User: What surface does this nanobody cover on its target, an HNH endonuclease from Bacillales?
Target: MSNLTKETFTKCINLLKQVAKQNELSELVISSKDVHKLVGGYPGKDHRMPVCCDAMYDAMSDKDEILEKPPKDKGASLKIKYYL
Starting nanobody: DVQLVESGGGLVQPGGSLRLSCAASGDISIFDIMGWYRQAPGKQRELVATISSGGVTDYADSVKGRFTISRDNAKNTVYLQMNSLRPEDTAVYYCNAQVNLGVSILLKYWGQGTLVTVSS

Computed backbone of the complex, before any changes:
Amino acid sequence: MSNLTKETFTKCINLLKQVAKQNELSELVISSKDVHKLVGGYPGKDHRMPVCCDAMYDAMSDKDEILEKPPKDKGASLKIKYYL
Amino acid sequence: DVQLVESGGGLVQPGGSLRLSCAASGDISIFDIMGWYRQAPGKQRELVATISSGGVTDYADSVKGRFTISRDNAKNTVYLQMNSLRPEDTAVYYCNAQVNLGVSILLKYWGQGTLVTVSS
Repeated sequence: MSNLTKETFTKCINLLKQVAKQNELSELVISSKDVHKLVGGYPGKDHRMPVCCDAMYDAMSDKDEILEKPPKDKGASLKIKYYL
Repeated sequence: DVQLVESGGGLVQPGGSLRLSCAASGDISIFDIMGWYRQAPGKQRELVATISSGGVTDYADSVKGRFTISRDNAKNTVYLQMNSLRPEDTAVYYCNAQVNLGVSILLKYWGQGTLVTVSS
């Protein structure tokens, strides 16, 4: 059972970056929906999408790009390009 | 960082058995499919066996009935029990984990490999 904390979402994002680097990708494009589905608890009424989005924003470096920003900043449509 | 670390390889006589282990050094719950591939000298890497998070298994025809894949989610470990080993099973065996991102993006993650040699 997944614990829906910022730490759990952060670990998922960091692992995805690590996997992408091993696949020799120069960038990783992921959405908050994808991250939350991988961690678990989404879709569902008890989701923690704002916490997931916070982890995604916190994982950005200066070179990374927000490709799609949800209307209230912390929705399921958030899409970020992380340069690797 | 998460690493997939294989162990259990070695030299064994034909007809013998080995048990390979693939231990993860961190949380690997995002990987839906885990498994084993092997690569013999001069050959392409080939699938040996896979197991889903739900326990659904699949095997290459060449190993069916001789190899058994299993998964211990509490220990973040995947096992390959190899029985009735033959010289053609000689290869480097690689642990593999896979994650689906969205609809069409499949990413594979690999361990370093463990050598299995089946020889008289």

Reply: It covers a largely hydrophobic helical face: the target's Cys12, Leu15, Leu16, Val19 and Leu38, edged by polar Gln18, Gln22 and Asn23. Every structure and verdict here comes from computation, with nothing measured. Numbering is sequential along each chain, without an antibody scheme.

User: Starting in the nanobody's CDR3, what about phenylalanine in place of Leu101, threonine in place of Gly102 and lysine in place of Tyr109? On the target, Leu101 touches Leu16 and Ile30, Gly102 grazes Asp34, and Tyr109 lies against Gln18, Val19 and Gln22, hydrogen-bonding to Gln18.

Reply: This mutant ranks lower, so the starting sequence remains the working design. No reliable pose emerges, and the three replacements cannot be judged separately.

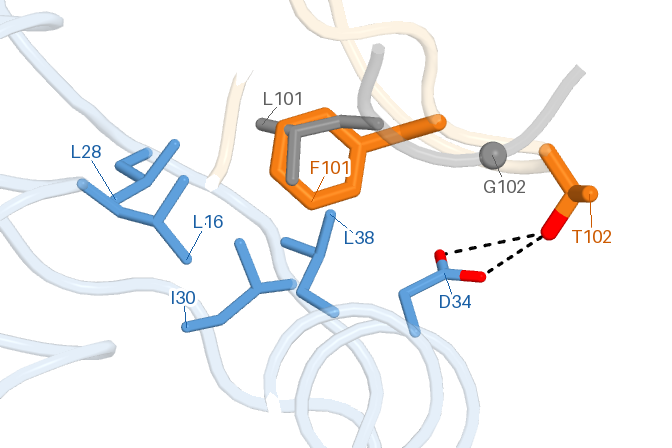
Phe101 and Thr102 near the target's Leu16, Ile30 and Asp34, with old side chains gray, new ones orange and target residues blue. Only one of the repeated predictions is pictured each time, with dashes for its possible hydrogen bonds; the text counts only contacts that most of the models share.

User: And tyrosine in place of Val99, which meets the target's Leu16 and Leu38?

Reply: That is expected to hurt badly. The binding pose becomes uncertain, perhaps because the ring needs more room than those leucines leave.

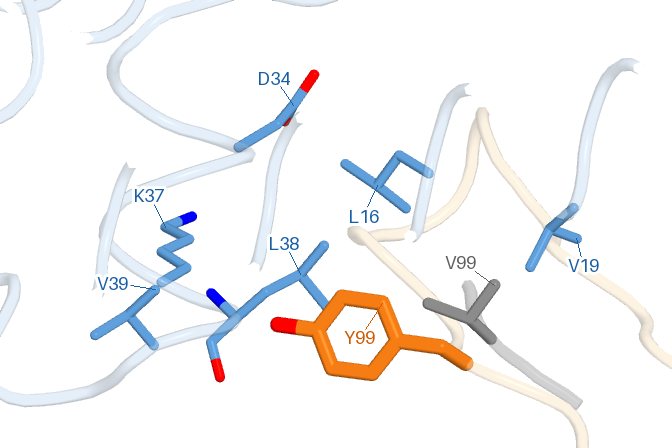
An overlay of Tyr99 near the target's Leu16 and Leu38.

User: Serine in place of Val99, against the same leucines?

Reply: It also ranks far lower, with no dependable pose. A small polar group probably cannot supply valine's hydrophobic packing.

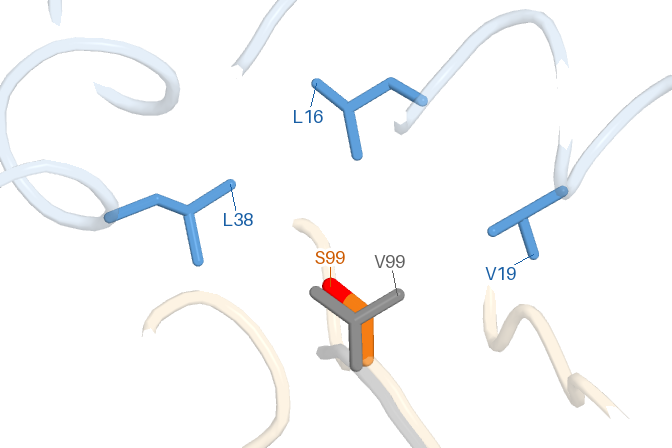
Ser99 with the target's Leu16, Val19 and Leu38.

User: Histidine in place of Gly102, which only brushes the target's Asp34?

Reply: The ranking is essentially unchanged, and the working design stays. Histidine likewise only brushes Asp34, while the binder's Val99 loses contact with the target's Leu16.

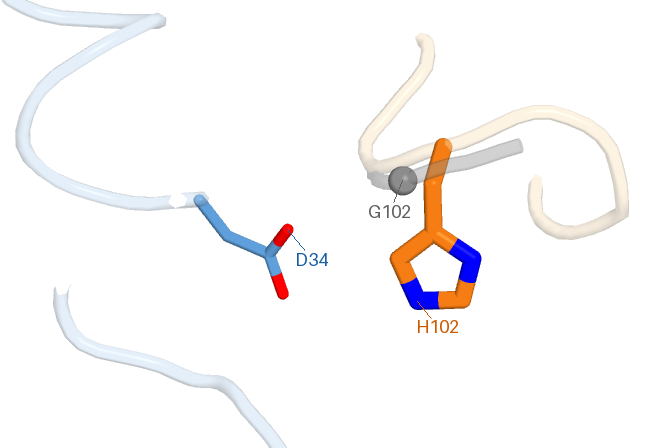
His102 beside the target's Asp34.

User: Histidine in place of Leu107, a CDR3 residue resting on the target's Val19?

Reply: The mutant underperforms heavily in silico. No convincing pose forms; a polar ring is plausibly a poor partner for valine's methyl groups.

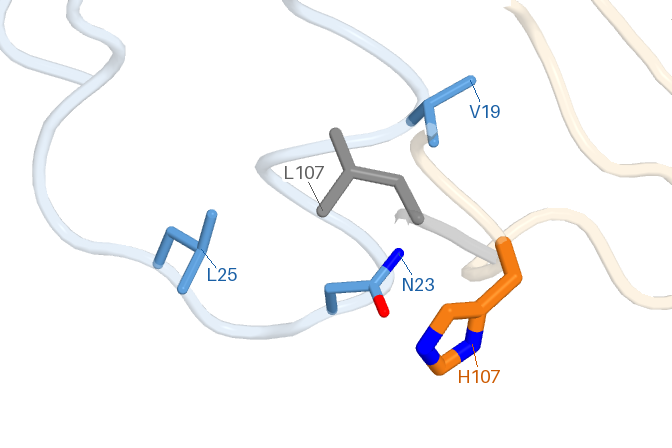
An overlay of His107 near the target's Val19, Asn23 and Leu25.

User: Tyrosine in place of Leu101, which contacts the target's Leu16 and Ile30?

Reply: It ranks lower, and its placement is unreliable. Both aromatic replacements here occur in weaker-ranking mutants, suggesting that leucine's shape fits better, though only tyrosine is tested alone.

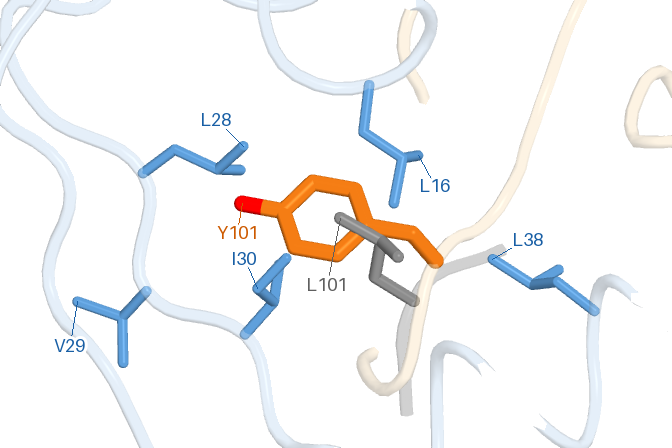
Tyr101 near the target's Leu16, Leu28 and Ile30.

User: What about glutamate in place of Asp27, tyrosine in place of Val99 and tyrosine in place of Ser104? Asp27, in CDR1, grazes the target's Leu15, Val99 meets the two leucines, and Ser104, in CDR3, has no lasting contact.

Reply: Together they rank far lower, without a trustworthy pose. Tyr99 does comparable damage alone, so this says little about the other two.

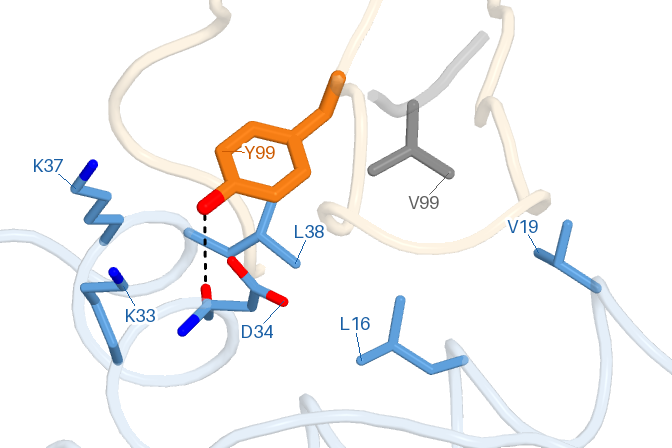
Tyr99 near the target's Leu16, Asp34 and Leu38.

User: And glutamate in place of Asp27, glutamate in place of Val103 and tyrosine in place of Ser104? Val103, like Ser104, has no stable hold on the target.

Reply: This mutant outperforms the start in silico and becomes the working design. Glu27 forms a salt bridge with the target's Lys11, and Glu103 grazes its Val29. Tyr104 nestles against the target's Leu25 and Leu28 and hydrogen-bonds to the backbone of its Glu27 and Val29. The binder's Ile28 also gains the target's Lys11 and Cys12. The wider footprint probably helps, but no single replacement can take the credit.

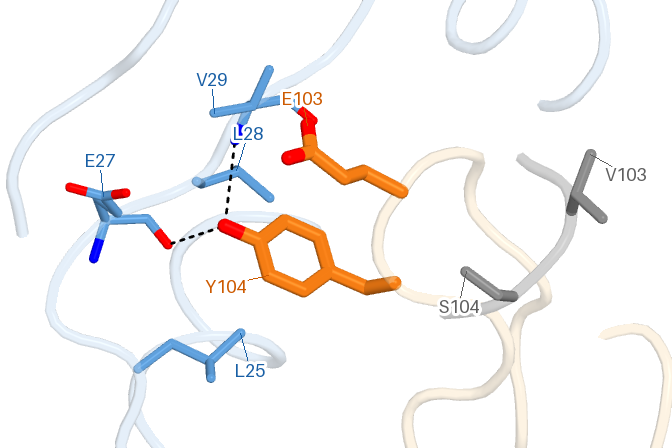
An overlay of Tyr104 and Glu103 by the target's Leu25, Glu27, Leu28 and Val29.

User: Tryptophan in place of Tyr104, with its leucine contacts and backbone hydrogen bonds?

Reply: That is expected to hurt. Tryptophan keeps no consistent contact, perhaps because it is bulkier and lacks the hydroxyl.

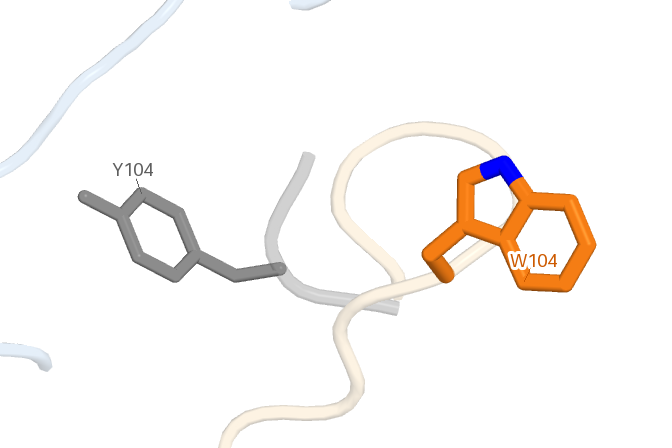
An overlay of tryptophan in place of Tyr104.

User: Alanine in place of Val99, beside the target's Leu16 and Leu38?

Reply: It ranks far lower, and no pose is credible. With larger, smaller and polar replacements all faring badly, this spot seems to need valine's size and hydrophobicity.

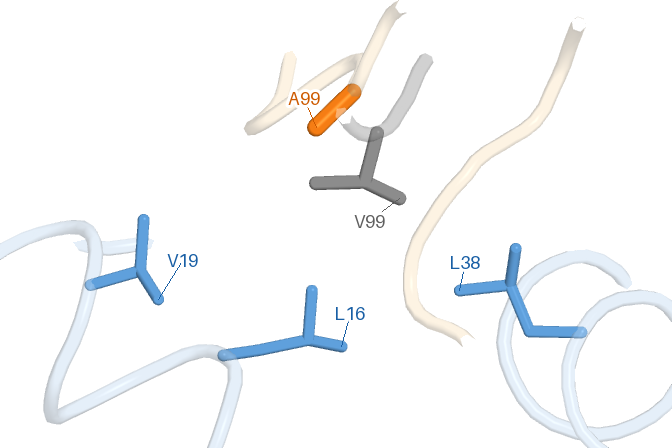
Ala99 with the target's Leu16, Val19 and Leu38.

User: Glycine in place of Tyr109, which lies on the target's Gln18, Val19 and Gln22?

Reply: The mutant underperforms in silico. Glycine holds nothing steadily. The binder's Leu106 and Leu107 gain contacts around the target's Asn23, but its Ile30 loses the target's Leu16 and Leu38, and its Phe31 loses Leu15. The ring may therefore help seat the whole nanobody.

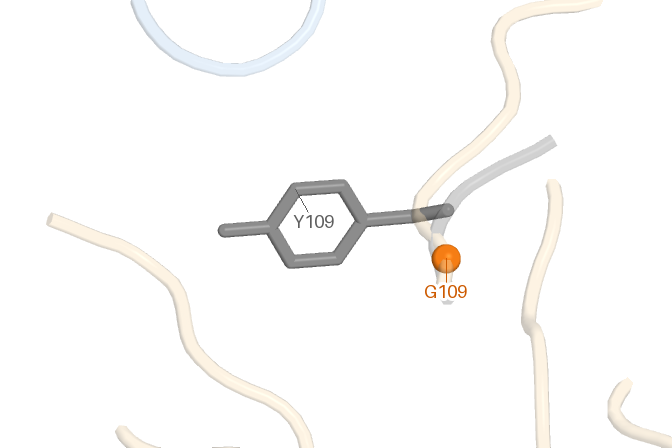
An overlay of glycine in place of Tyr109.

User: Phenylalanine in place of Ile28, lysine in place of Tyr104 and asparagine in place of Tyr109? Ile28, in CDR1, touches the target's Lys11 and Cys12, and the tyrosines have the contacts just described.

Reply: The combination ranks lower. Phe28 additionally reaches the target's Thr8, Leu15 and Val39, and Asn109 hydrogen-bonds to its Asn23, but Lys104 finds no regular partner. The binder's N-terminus shifts from the target's Gln18 toward Gln22, and Phe31 loses Leu15. Removing both tyrosines may outweigh the gains, leaving Phe28's own effect unknown.

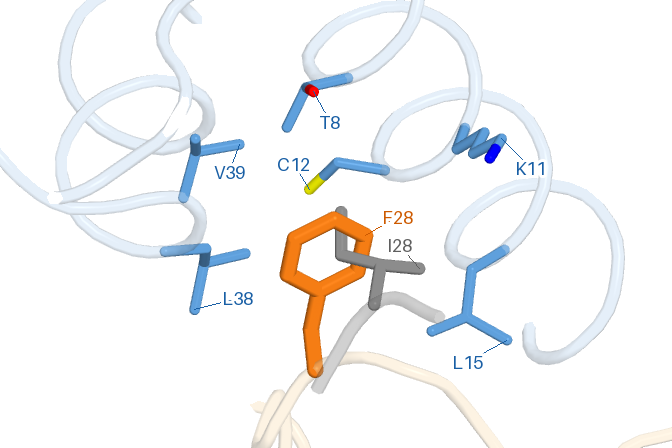
Phe28 among the target's Thr8, Lys11, Cys12, Leu15 and Val39.

User: Isoleucine in place of Phe31, the CDR1 residue covering the target's Leu15 and Val19?

Reply: A large drop in rank follows, with no reliable pose. Hydrophobicity alone seems insufficient; the broad ring probably spans both residues better.

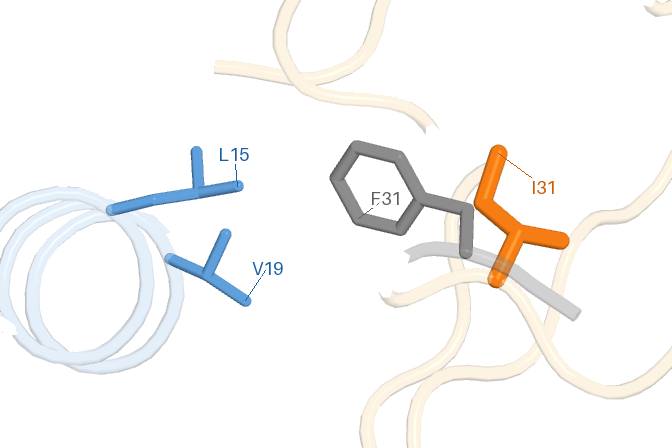
Ile31 with the target's Leu15 and Val19.

User: Lysine in place of Phe31, arginine in place of Asn100 and leucine in place of Tyr104? Asn100 skims the target's Leu38, Phe31 covers Leu15 and Val19, and Tyr104 holds the stretch from Leu25 to Val29.

Reply: These are expected to hurt severely. The pose is unresolved. Losing two rings and adding charges near hydrophobic residues could each contribute.

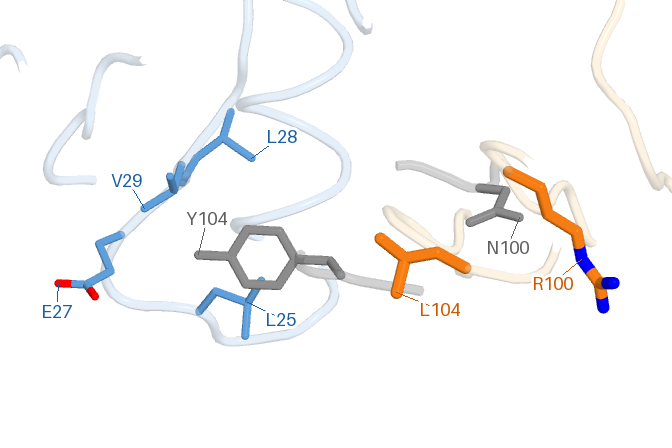
An overlay of Leu104 and Arg100, with the target's Leu25, Glu27, Leu28 and Val29.

User: Isoleucine in place of Tyr104 alone, at that same stretch?

Reply: It ranks lower. Isoleucine makes no persistent contact, suggesting that tyrosine's reach and hydroxyl both matter.

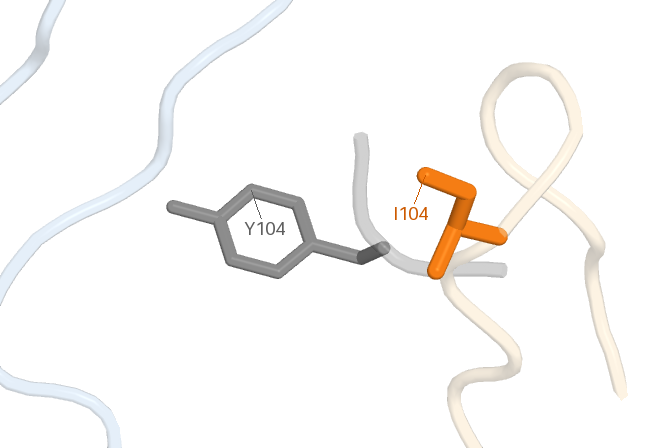
An overlay of isoleucine in place of Tyr104.

User: Histidine in place of Gly102 in the current background, where glycine still grazes the target's Asp34?

Reply: Here it ranks higher and joins the working design. Histidine only grazes Asp34, but the binder's Leu101 now packs against that residue. Since the same replacement is neutral earlier, its benefit may depend on the altered neighboring loop.

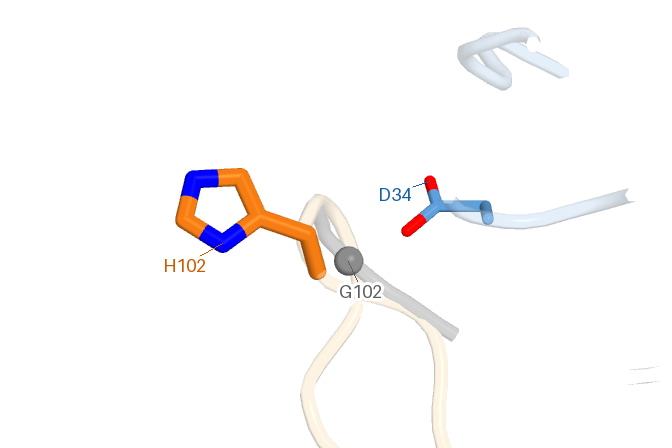
His102 next to the target's Asp34.

User: Glycine in place of Ile105, a CDR3 residue with no sustained target contact?

Reply: That is expected to help greatly, and it is carried forward. Glycine has no steady contact either, and Leu101 loses the target's Asp34, so contacts do not explain the gain. Glycine may let the loop turn more easily.

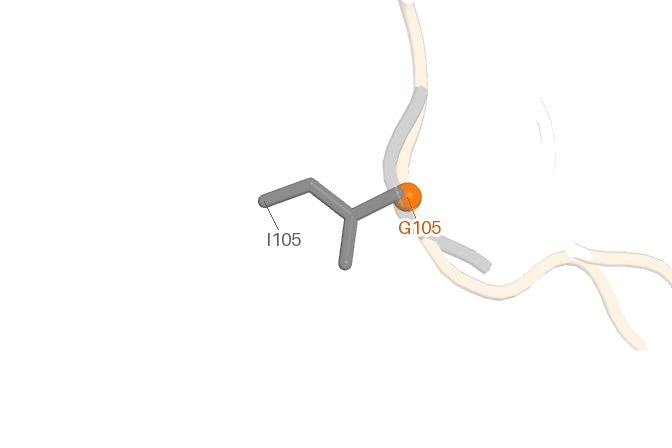
Glycine in place of Ile105.

User: Which design is best overall, and what does this target want?

Reply: The best carries Glu27, His102, Glu103, Tyr104 and Gly105, and ranks far above the start, with a confidently predicted interface.
Its sequence: DVQLVESGGGLVQPGGSLRLSCAASGEISIFDIMGWYRQAPGKQRELVATISSGGVTDYADSVKGRFTISRDNAKNTVYLQMNSLRPEDTAVYYCNAQVNLHEYGLLKYWGQGTLVTVSS

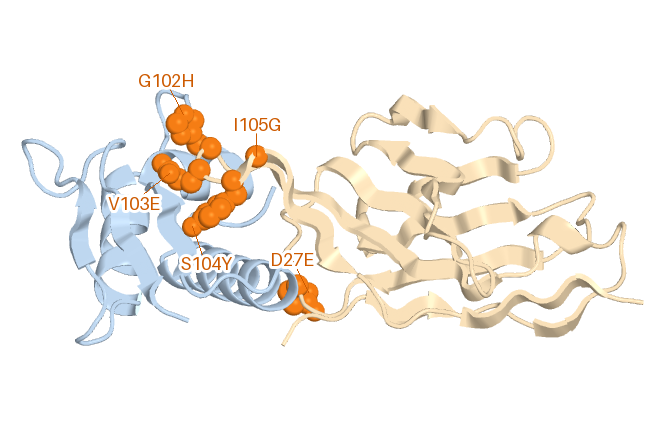
The final complex, with the target pale blue, the binder pale orange and changed side chains as orange spheres.

The predictions favor closely fitted hydrophobic side chains at the center: the binder's Phe31 on the target's Leu15 and Val19, Val99 on Leu38, Leu101 on Leu16 and Ile30, and Leu107 on Val19. The binder's Ile28 and Ile30 add packing around the target's Cys12.

At the edges, they favor Tyr109 against the target's Val19 and Gln22, and Tyr104 against its Leu25, Leu28 and Val29 backbone. The binder's backbone hydrogen-bonds to the target's Gln18, Gln22 and Asn23. Glu103 ends up in a salt bridge with the target's Lys79, while Glu27's bridge does not persist; neither glutamate is tested alone. Glycine at 105 and, in this loop, histidine at 102 are favored despite little direct contact.

The predictions argue against resizing Val99, putting polar residues at 99 or 107, enlarging Leu101 to tyrosine, or giving up Phe31, Tyr104 or Tyr109.